User: What surface does this minibinder cover on its target, a DUF4303 domain-containing protein from the Terrabacteria group?

Target: MNSLKKYVFESIKSEILSWNSDVIKDIYVISLYISNSEDDPRRPMITLGYNNMEQYESALEDASDNAEAKWNFAFWLQNEELIIGDDWGENLEDGERISQWIKENNLYYSDEEEDEDFDKALKLGDEITSRFVELCVEVVKKLHEEGVIEKKFGKALPLIIHELEYYDLIAEQNKRANPKEIIKEFADWILKM

Starting binder: MSLEELARAAFEEYLEDHPDPTRAEMFAFAYDFLDEHSGDFSLLMDFHKAFLRLRRRYRRRNR

Backbone model:
Amino acid sequence: MNSLKKYVFESIKSEILSWNSDVIKDIYVISLYISNSEDDPRRPMITLGYNNMEQYESALEDASDNAEAKWNFAFWLQNEELIIGDDWGENLEDGERISQWIKENNLYYSDEEEDEDFDKALKLGDEITSRFVELCVEVVKKLHEEGVIEKKFGKALPLIIHELEYYDLIAEQNKRANPKEIIKEFADWILKM
Amino acid sequence: MSLEELARAAFEEYLEDHPDPTRAEMFAFAYDFLDEHSGDFSLLMDFHKAFLRLRRRYRRRNR
């Protein structure tokens, strides 16, 4: 737990701080896109990216309304500034870090166990994803609390922790991760849609 | 049998005729199943996630 959380925190912090000052002026949201290699919850990854006002304005023609253009990942840049995780087998070292964390939490299951008891494997996989999201919540909280975001951007920005499909709990997890004033517009839009 | 177990059995049968469904097709299947069997869509995302796991297992077994 502590080892993976520290690794994720330091990696994201280092990446954000590396961004060029000309690029960041226009950024209004940072994306922590959570996905699973081969739809396998034992192989989660974080893709760090952002959206900016230029892309938002470009998306207004295609989105159903302004809020969708602003907050729906489908209309964002979907840039891949950093990938943490095994990345479909491209980063075996990260894959091992995550696998070890899963085992340390007693959440690992084998393909054979999945074949023998799918319901149990489904529950373990759901728990892996839930705990991985909570690790990201703690990382985003820490980034705000240590002033990393405010130092880099001159103000707080929302860091949105999300999967491809937006579900009801996305509002609550991001309210826990971000300052309330910064996340309110996103959270209100999620609960409305 | 629970509603979840019935949905998974129905989706496994669907996979025999539709071995490579897209995410959108699996979402539609989950929606149609809930519409037919309960009219309560609170489980829609749970079913969609389970079907992603079933598709992965199906691919692994039939690789």

Advisor: It covers an acidic surface: the target's loops around Asp39 and Glu165, and a helical stretch exposing hydrophobic Phe118 and Leu122. All structures and binding effects here are computed, not measured.

User: What does Arg23Lys/Leu52Asn/Leu54Val/Arg61Tyr do to the binder?

Advisor: Predicted affinity decreases sharply. In the parent sequence, the best design so far, Arg23 forms salt bridges with the target's Asp39 and Glu165, Arg61 pairs with Asp115, and Leu54 rests on Phe118. The variant cannot be placed reliably, and no single mutation can be blamed.

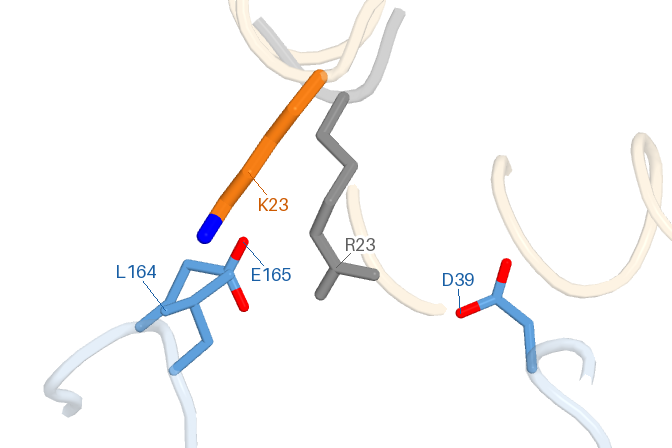
Arg23Lys, overlaid on the parent's pose near target Asp39, Leu164 and Glu165, with the old side chain gray, the new orange and target residues blue. These views use one predicted model apiece and draw its polar contacts as dashes; the text goes by what most predictions agree on, which may be fewer bonds.

User: And Arg8Gly/Arg23Lys/Lys49Val/Arg57Ile?

Advisor: This is predicted to be deleterious, with an uncertain binding mode. It removes the charges that binder Arg8 and Lys49 offer to the target's Asp119 and Glu163, and shortens Arg57, which lies against Glu114 and Phe118. Weaker charge complementarity may contribute.

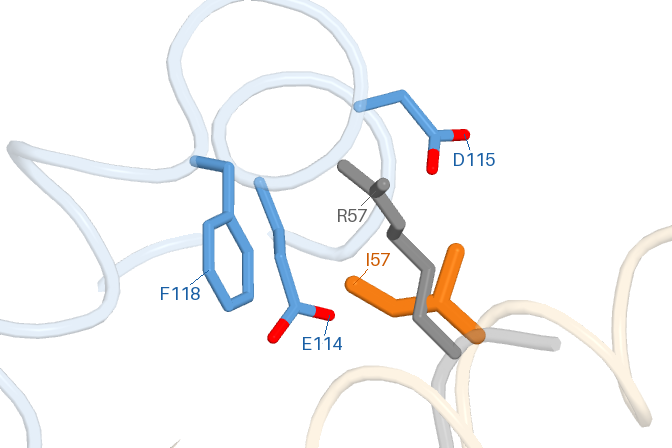
Arg57Ile near target Glu114, Asp115 and Phe118.

User: How does His48Arg/Arg56His/Arg57Leu/Arg59Tyr fare?

Advisor: It is predicted to be highly damaging, and no dependable complex emerges. Binder Arg56 normally pairs with the target's Asp40, Asp111 and Glu114, a role that shorter, mostly uncharged histidine would probably fill poorly, though the other mutations may matter too.

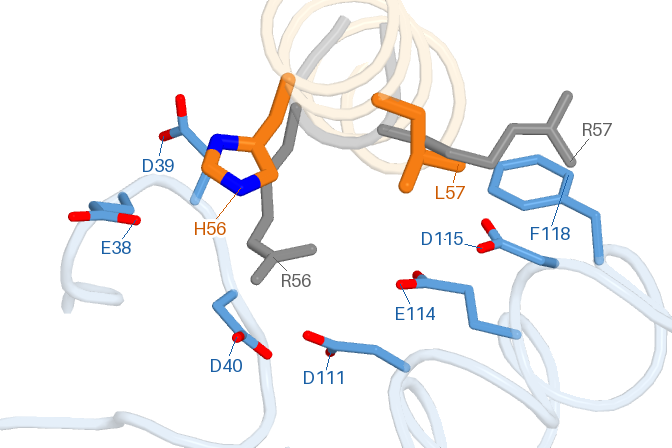
Arg56His and Arg57Leu near target Asp40, Asp111, Glu114 and Phe118.

User: What about Arg8Glu alone?

Advisor: Predicted affinity decreases. This position on the binder's first helix still touches the target's Phe118, but its salt bridge with Asp119 becomes a meeting of negative charges. That repulsion likely outweighs a new contact between binder Leu52 and target Asp39.

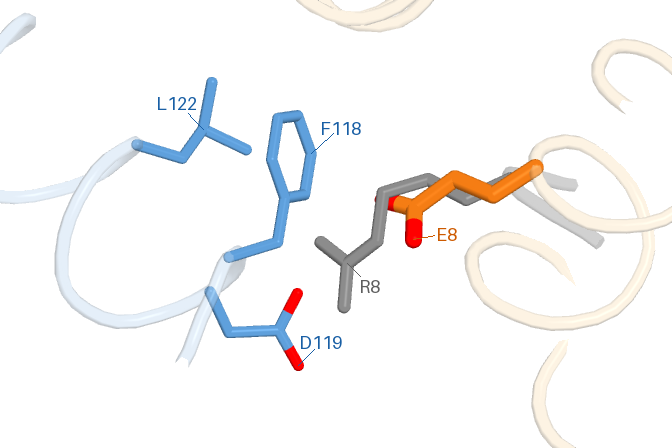
Arg8Glu near target Phe118, Asp119 and Leu122.

User: What follows from Leu52Ile/Leu54Lys/Arg55Asn/Arg56Met?

Advisor: A large decrease in affinity is predicted, without a trustworthy pose. Binder Arg55 and Arg56 lose the charges that engage the target's Asp39 and Asp40, while lysine replaces the leucine against Phe118. Any of these could contribute.

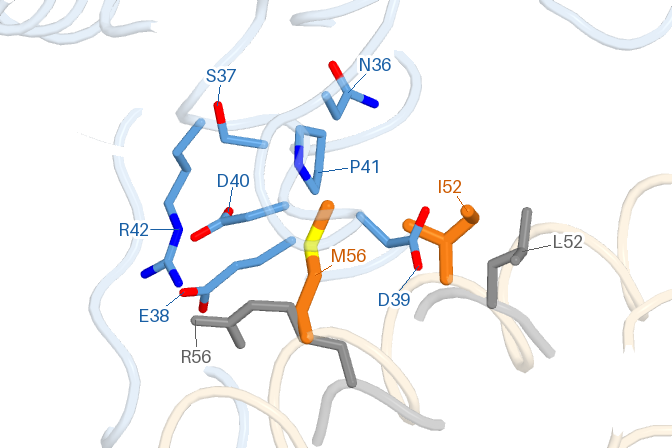
Arg56Met and Leu52Ile, overlaid on the parent's pose beside the target loop from Asn36 to Arg42.

User: And Leu54Asn?

Advisor: The mutation is predicted to be deleterious. Asparagine, on the binder's third helix, still reaches the target's Phe118, but a polar amide probably suits that ring less than leucine does. Binder Arg53 also leaves Phe118, and Arg61 and Arg63 lose their salt bridges to target Asp115 and Glu38.

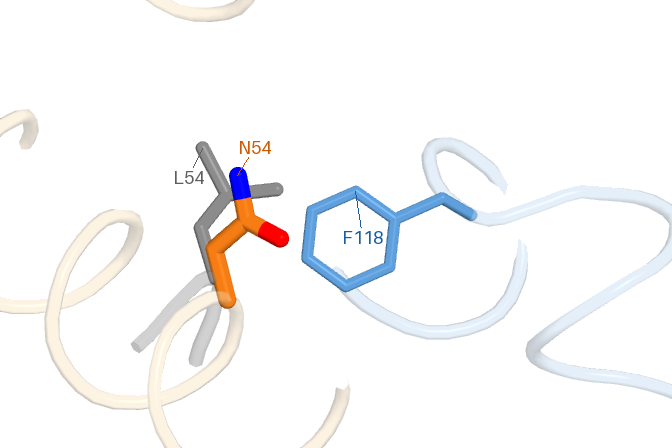
Leu54Asn beside target Phe118.

User: What happens with Arg23Tyr?

Advisor: It is predicted to be neutral. Tyrosine, on the binder's second helix, keeps contact with the target's Leu164 but gives up the salt bridges to Asp39 and Glu165, and binder His48 slips off Glu165. Those interactions appear dispensable, or the ring compensates. The parent sequence stays unchanged.

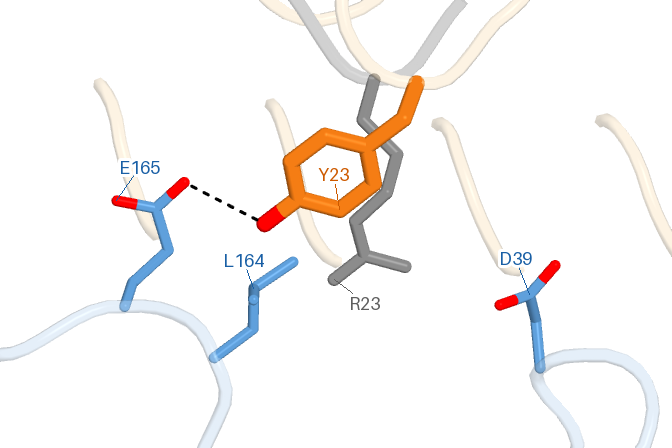
Arg23Tyr near target Asp39, Leu164 and Glu165.

User: And Arg56Met by itself?

Advisor: Predicted affinity decreases, and the binder's placement becomes doubtful. Methionine is long and flexible but cannot form salt bridges with the target's Asp40, Asp111 or Glu114. Arginine's charge therefore seems worthwhile here, despite the positive target Arg42 nearby.

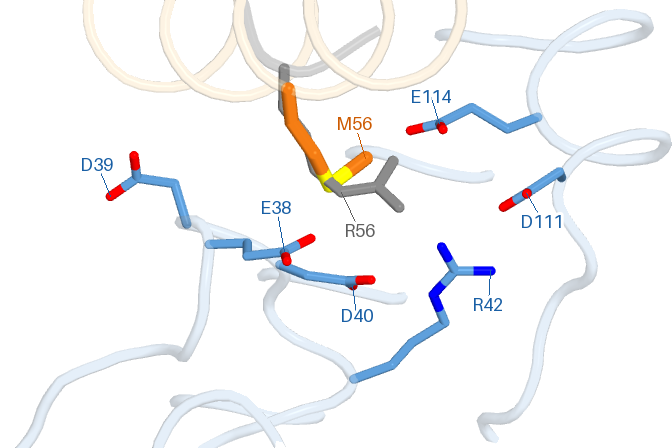
Arg56Met near target Asp40, Arg42, Asp111 and Glu114.

User: What does Arg53Glu do?

Advisor: It is predicted to be severely damaging, leaving no credible pose. Binder Arg53 lies against the target's Pro41, Phe118, Leu122 and Gly125, hydrogen-bonds to the Leu122 backbone and pairs with Asp126. Glutamate is shorter, cannot donate that hydrogen bond and would presumably repel Asp126.

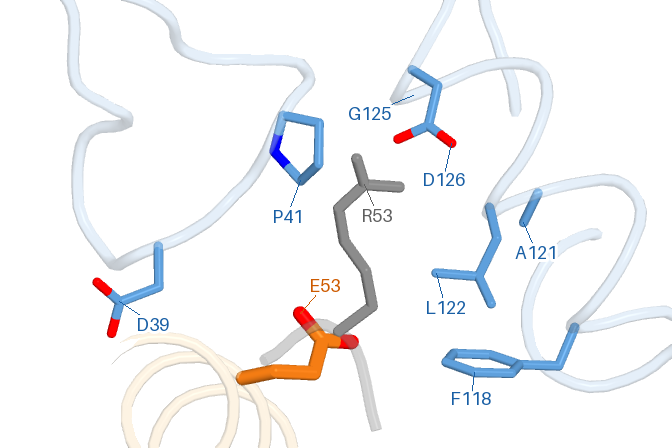
Arg53Glu near target Pro41, Phe118, Leu122 and Asp126.

User: How about His48Phe?

Advisor: This is predicted to be beneficial, and it joins the parent sequence. Both rings sit against the target's Glu165, and binder Leu52 now settles on Asp39. Phenylalanine may cover the nonpolar stem of Glu165 better, although the contacts alone do not establish why.

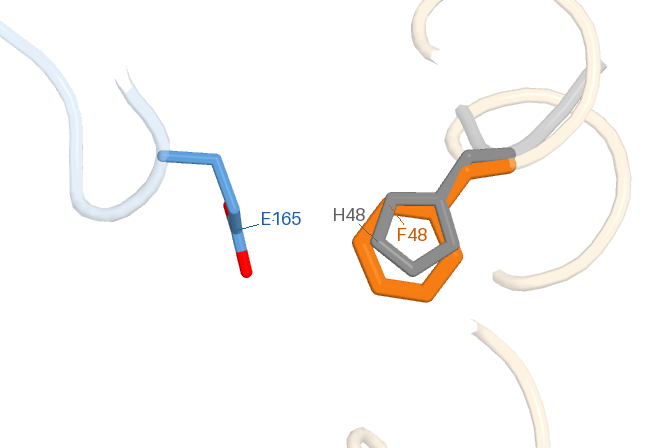
His48Phe beside target Glu165.

User: And Leu54Arg on that background?

Advisor: Predicted affinity decreases steeply, and the arrangement of the complex is unresolved. Although the target is acidic, this binder position faces Phe118. Together with the asparagine result, this suggests it needs a hydrophobic side chain.

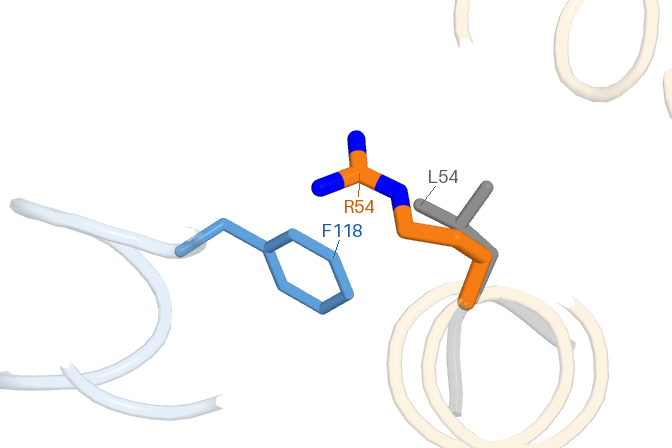
Leu54Arg, overlaid on the parent's pose beside target Phe118.

User: What about Lys49Asp/Ala50Ser/Arg53Val/Arg63Lys?

Advisor: The combination is predicted to be damaging. Binder position 49 trades its salt bridge with the target's Glu163 for an unfavorable approach to Asp126. Val53 retains hydrophobic contact with Phe118 and Leu122 but loses arginine's hydrogen bonds and its pairing with Asp126. Ser50 shifts from Leu122 to Phe118, and Lys63 makes no lasting contact. The lost charge pairs are plausible causes, though this round isolates neither.

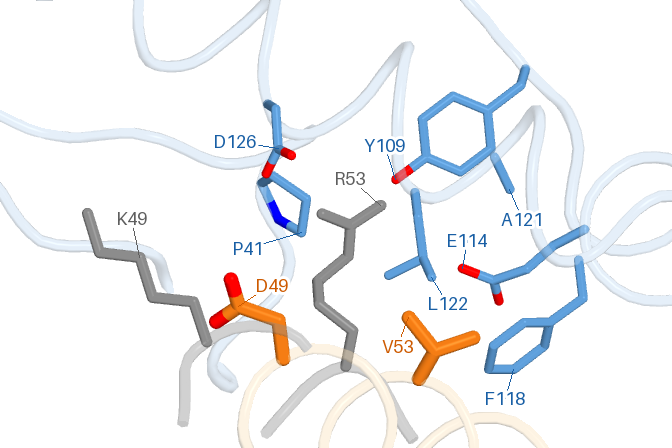
Arg53Val and Lys49Asp near target Phe118, Leu122 and Asp126.

User: And Lys49Arg?

Advisor: Predicted affinity increases, so the parent sequence now carries Arg49 alongside Phe48. The salt bridge to the target's Glu163 persists, while binder Arg53 loses a hydrogen bond to the backbone of target Ala121. These contacts do not explain the gain, but arginine's broad guanidinium group may engage the carboxylate better.

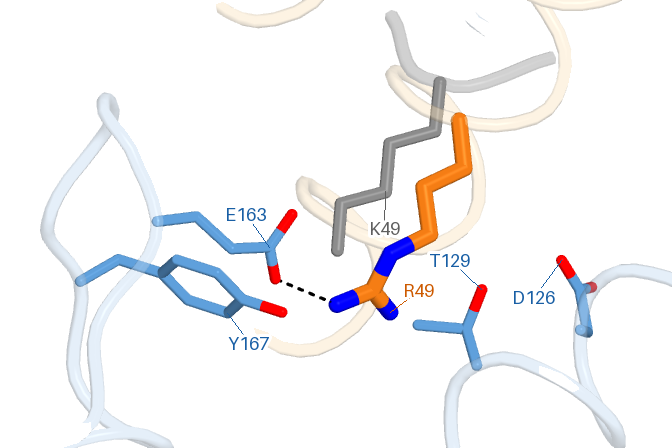
Lys49Arg near target Asp126, Thr129, Glu163 and Tyr167.

User: What is the effect of Met45Glu?

Advisor: It is predicted to be deleterious. Like methionine, glutamate on the binder's third helix touches the target's Tyr167, but it brings negative charge near Glu163. Repulsion and a less hydrophobic contact probably account for the loss.

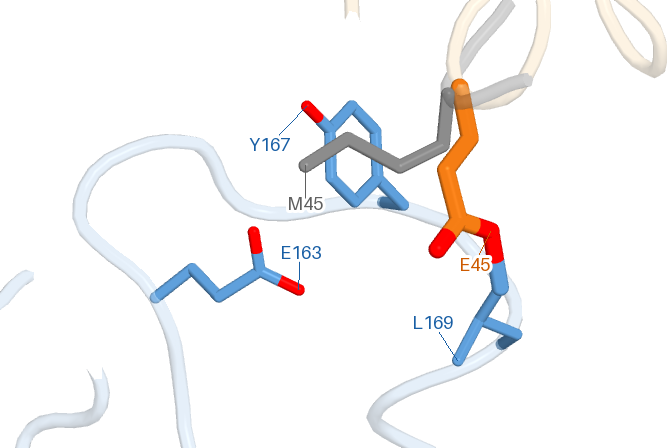
Met45Glu near target Glu163, Tyr167 and Leu169.

User: And Glu4Pro/Phe27Arg/Ala50Met/Arg61Trp?

Advisor: These are together predicted to be advantageous, and all are kept. Binder Met50 spans the target's Phe118 and Leu122, where alanine reaches only Leu122. Arg27 rests on Glu165 as phenylalanine does, Trp61 replaces a salt bridge to Asp115 with a hydrogen bond, and position 4 has no stable target contact either way. Fuller hydrophobic coverage might help, but individual contributions are unknown.

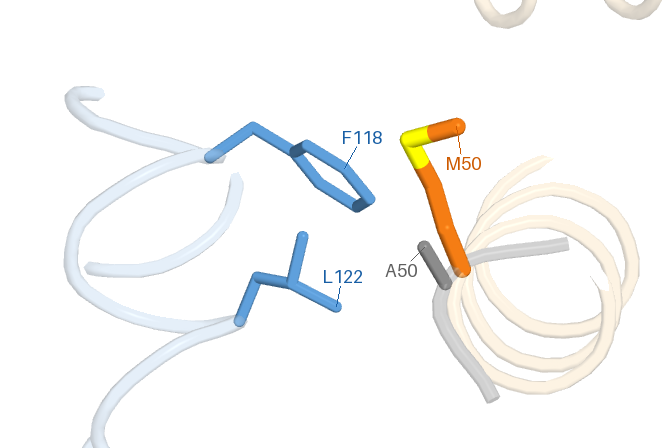
Ala50Met beside target Phe118 and Leu122.

User: Which design is best overall?

Advisor: The one carrying Glu4Pro/Phe27Arg/His48Phe/Lys49Arg/Ala50Met/Arg61Trp. Its predicted affinity is far higher than the starting binder's, and its interface is modelled with confidence.

Final binder: MSLPELARAAFEEYLEDHPDPTRAEMRAFAYDFLDEHSGDFSLLMDFFRMFLRLRRRYRRWNR

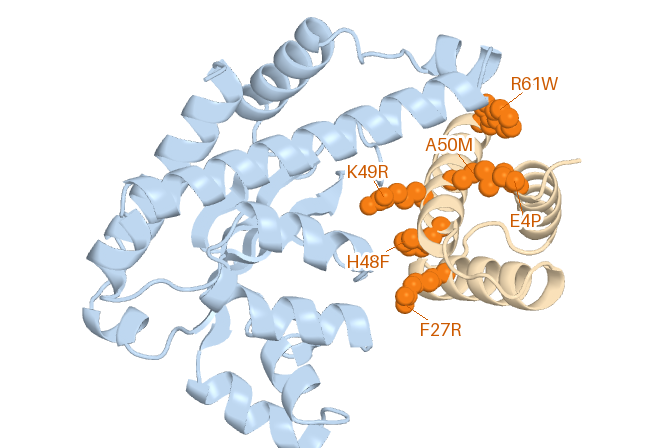
The whole final complex, with the target pale blue, the binder pale orange and side chains that differ from the start as orange spheres.

User: What does this target want from a binder?

Advisor: The predictions favor positive charges aimed at its carboxylates and hydrophobic cover for its exposed rings, mostly from the binder's third helix. Arginine suits binder position 53 for Asp126 and the Leu122 backbone, 56 for Asp40 and Asp111, 49 for Glu163, and 8 for Asp119. Leu54 suits the target's Phe118, Met45 its Tyr167, and Phe48 its Glu165. Binder Met50 is supported only as part of a group, while position 23 accepts arginine or tyrosine.

The predictions argue against acidic residues at binder positions 8, 45 and 53, removing the charge at 56, and polar or charged residues at 54, where even arginine fares poorly.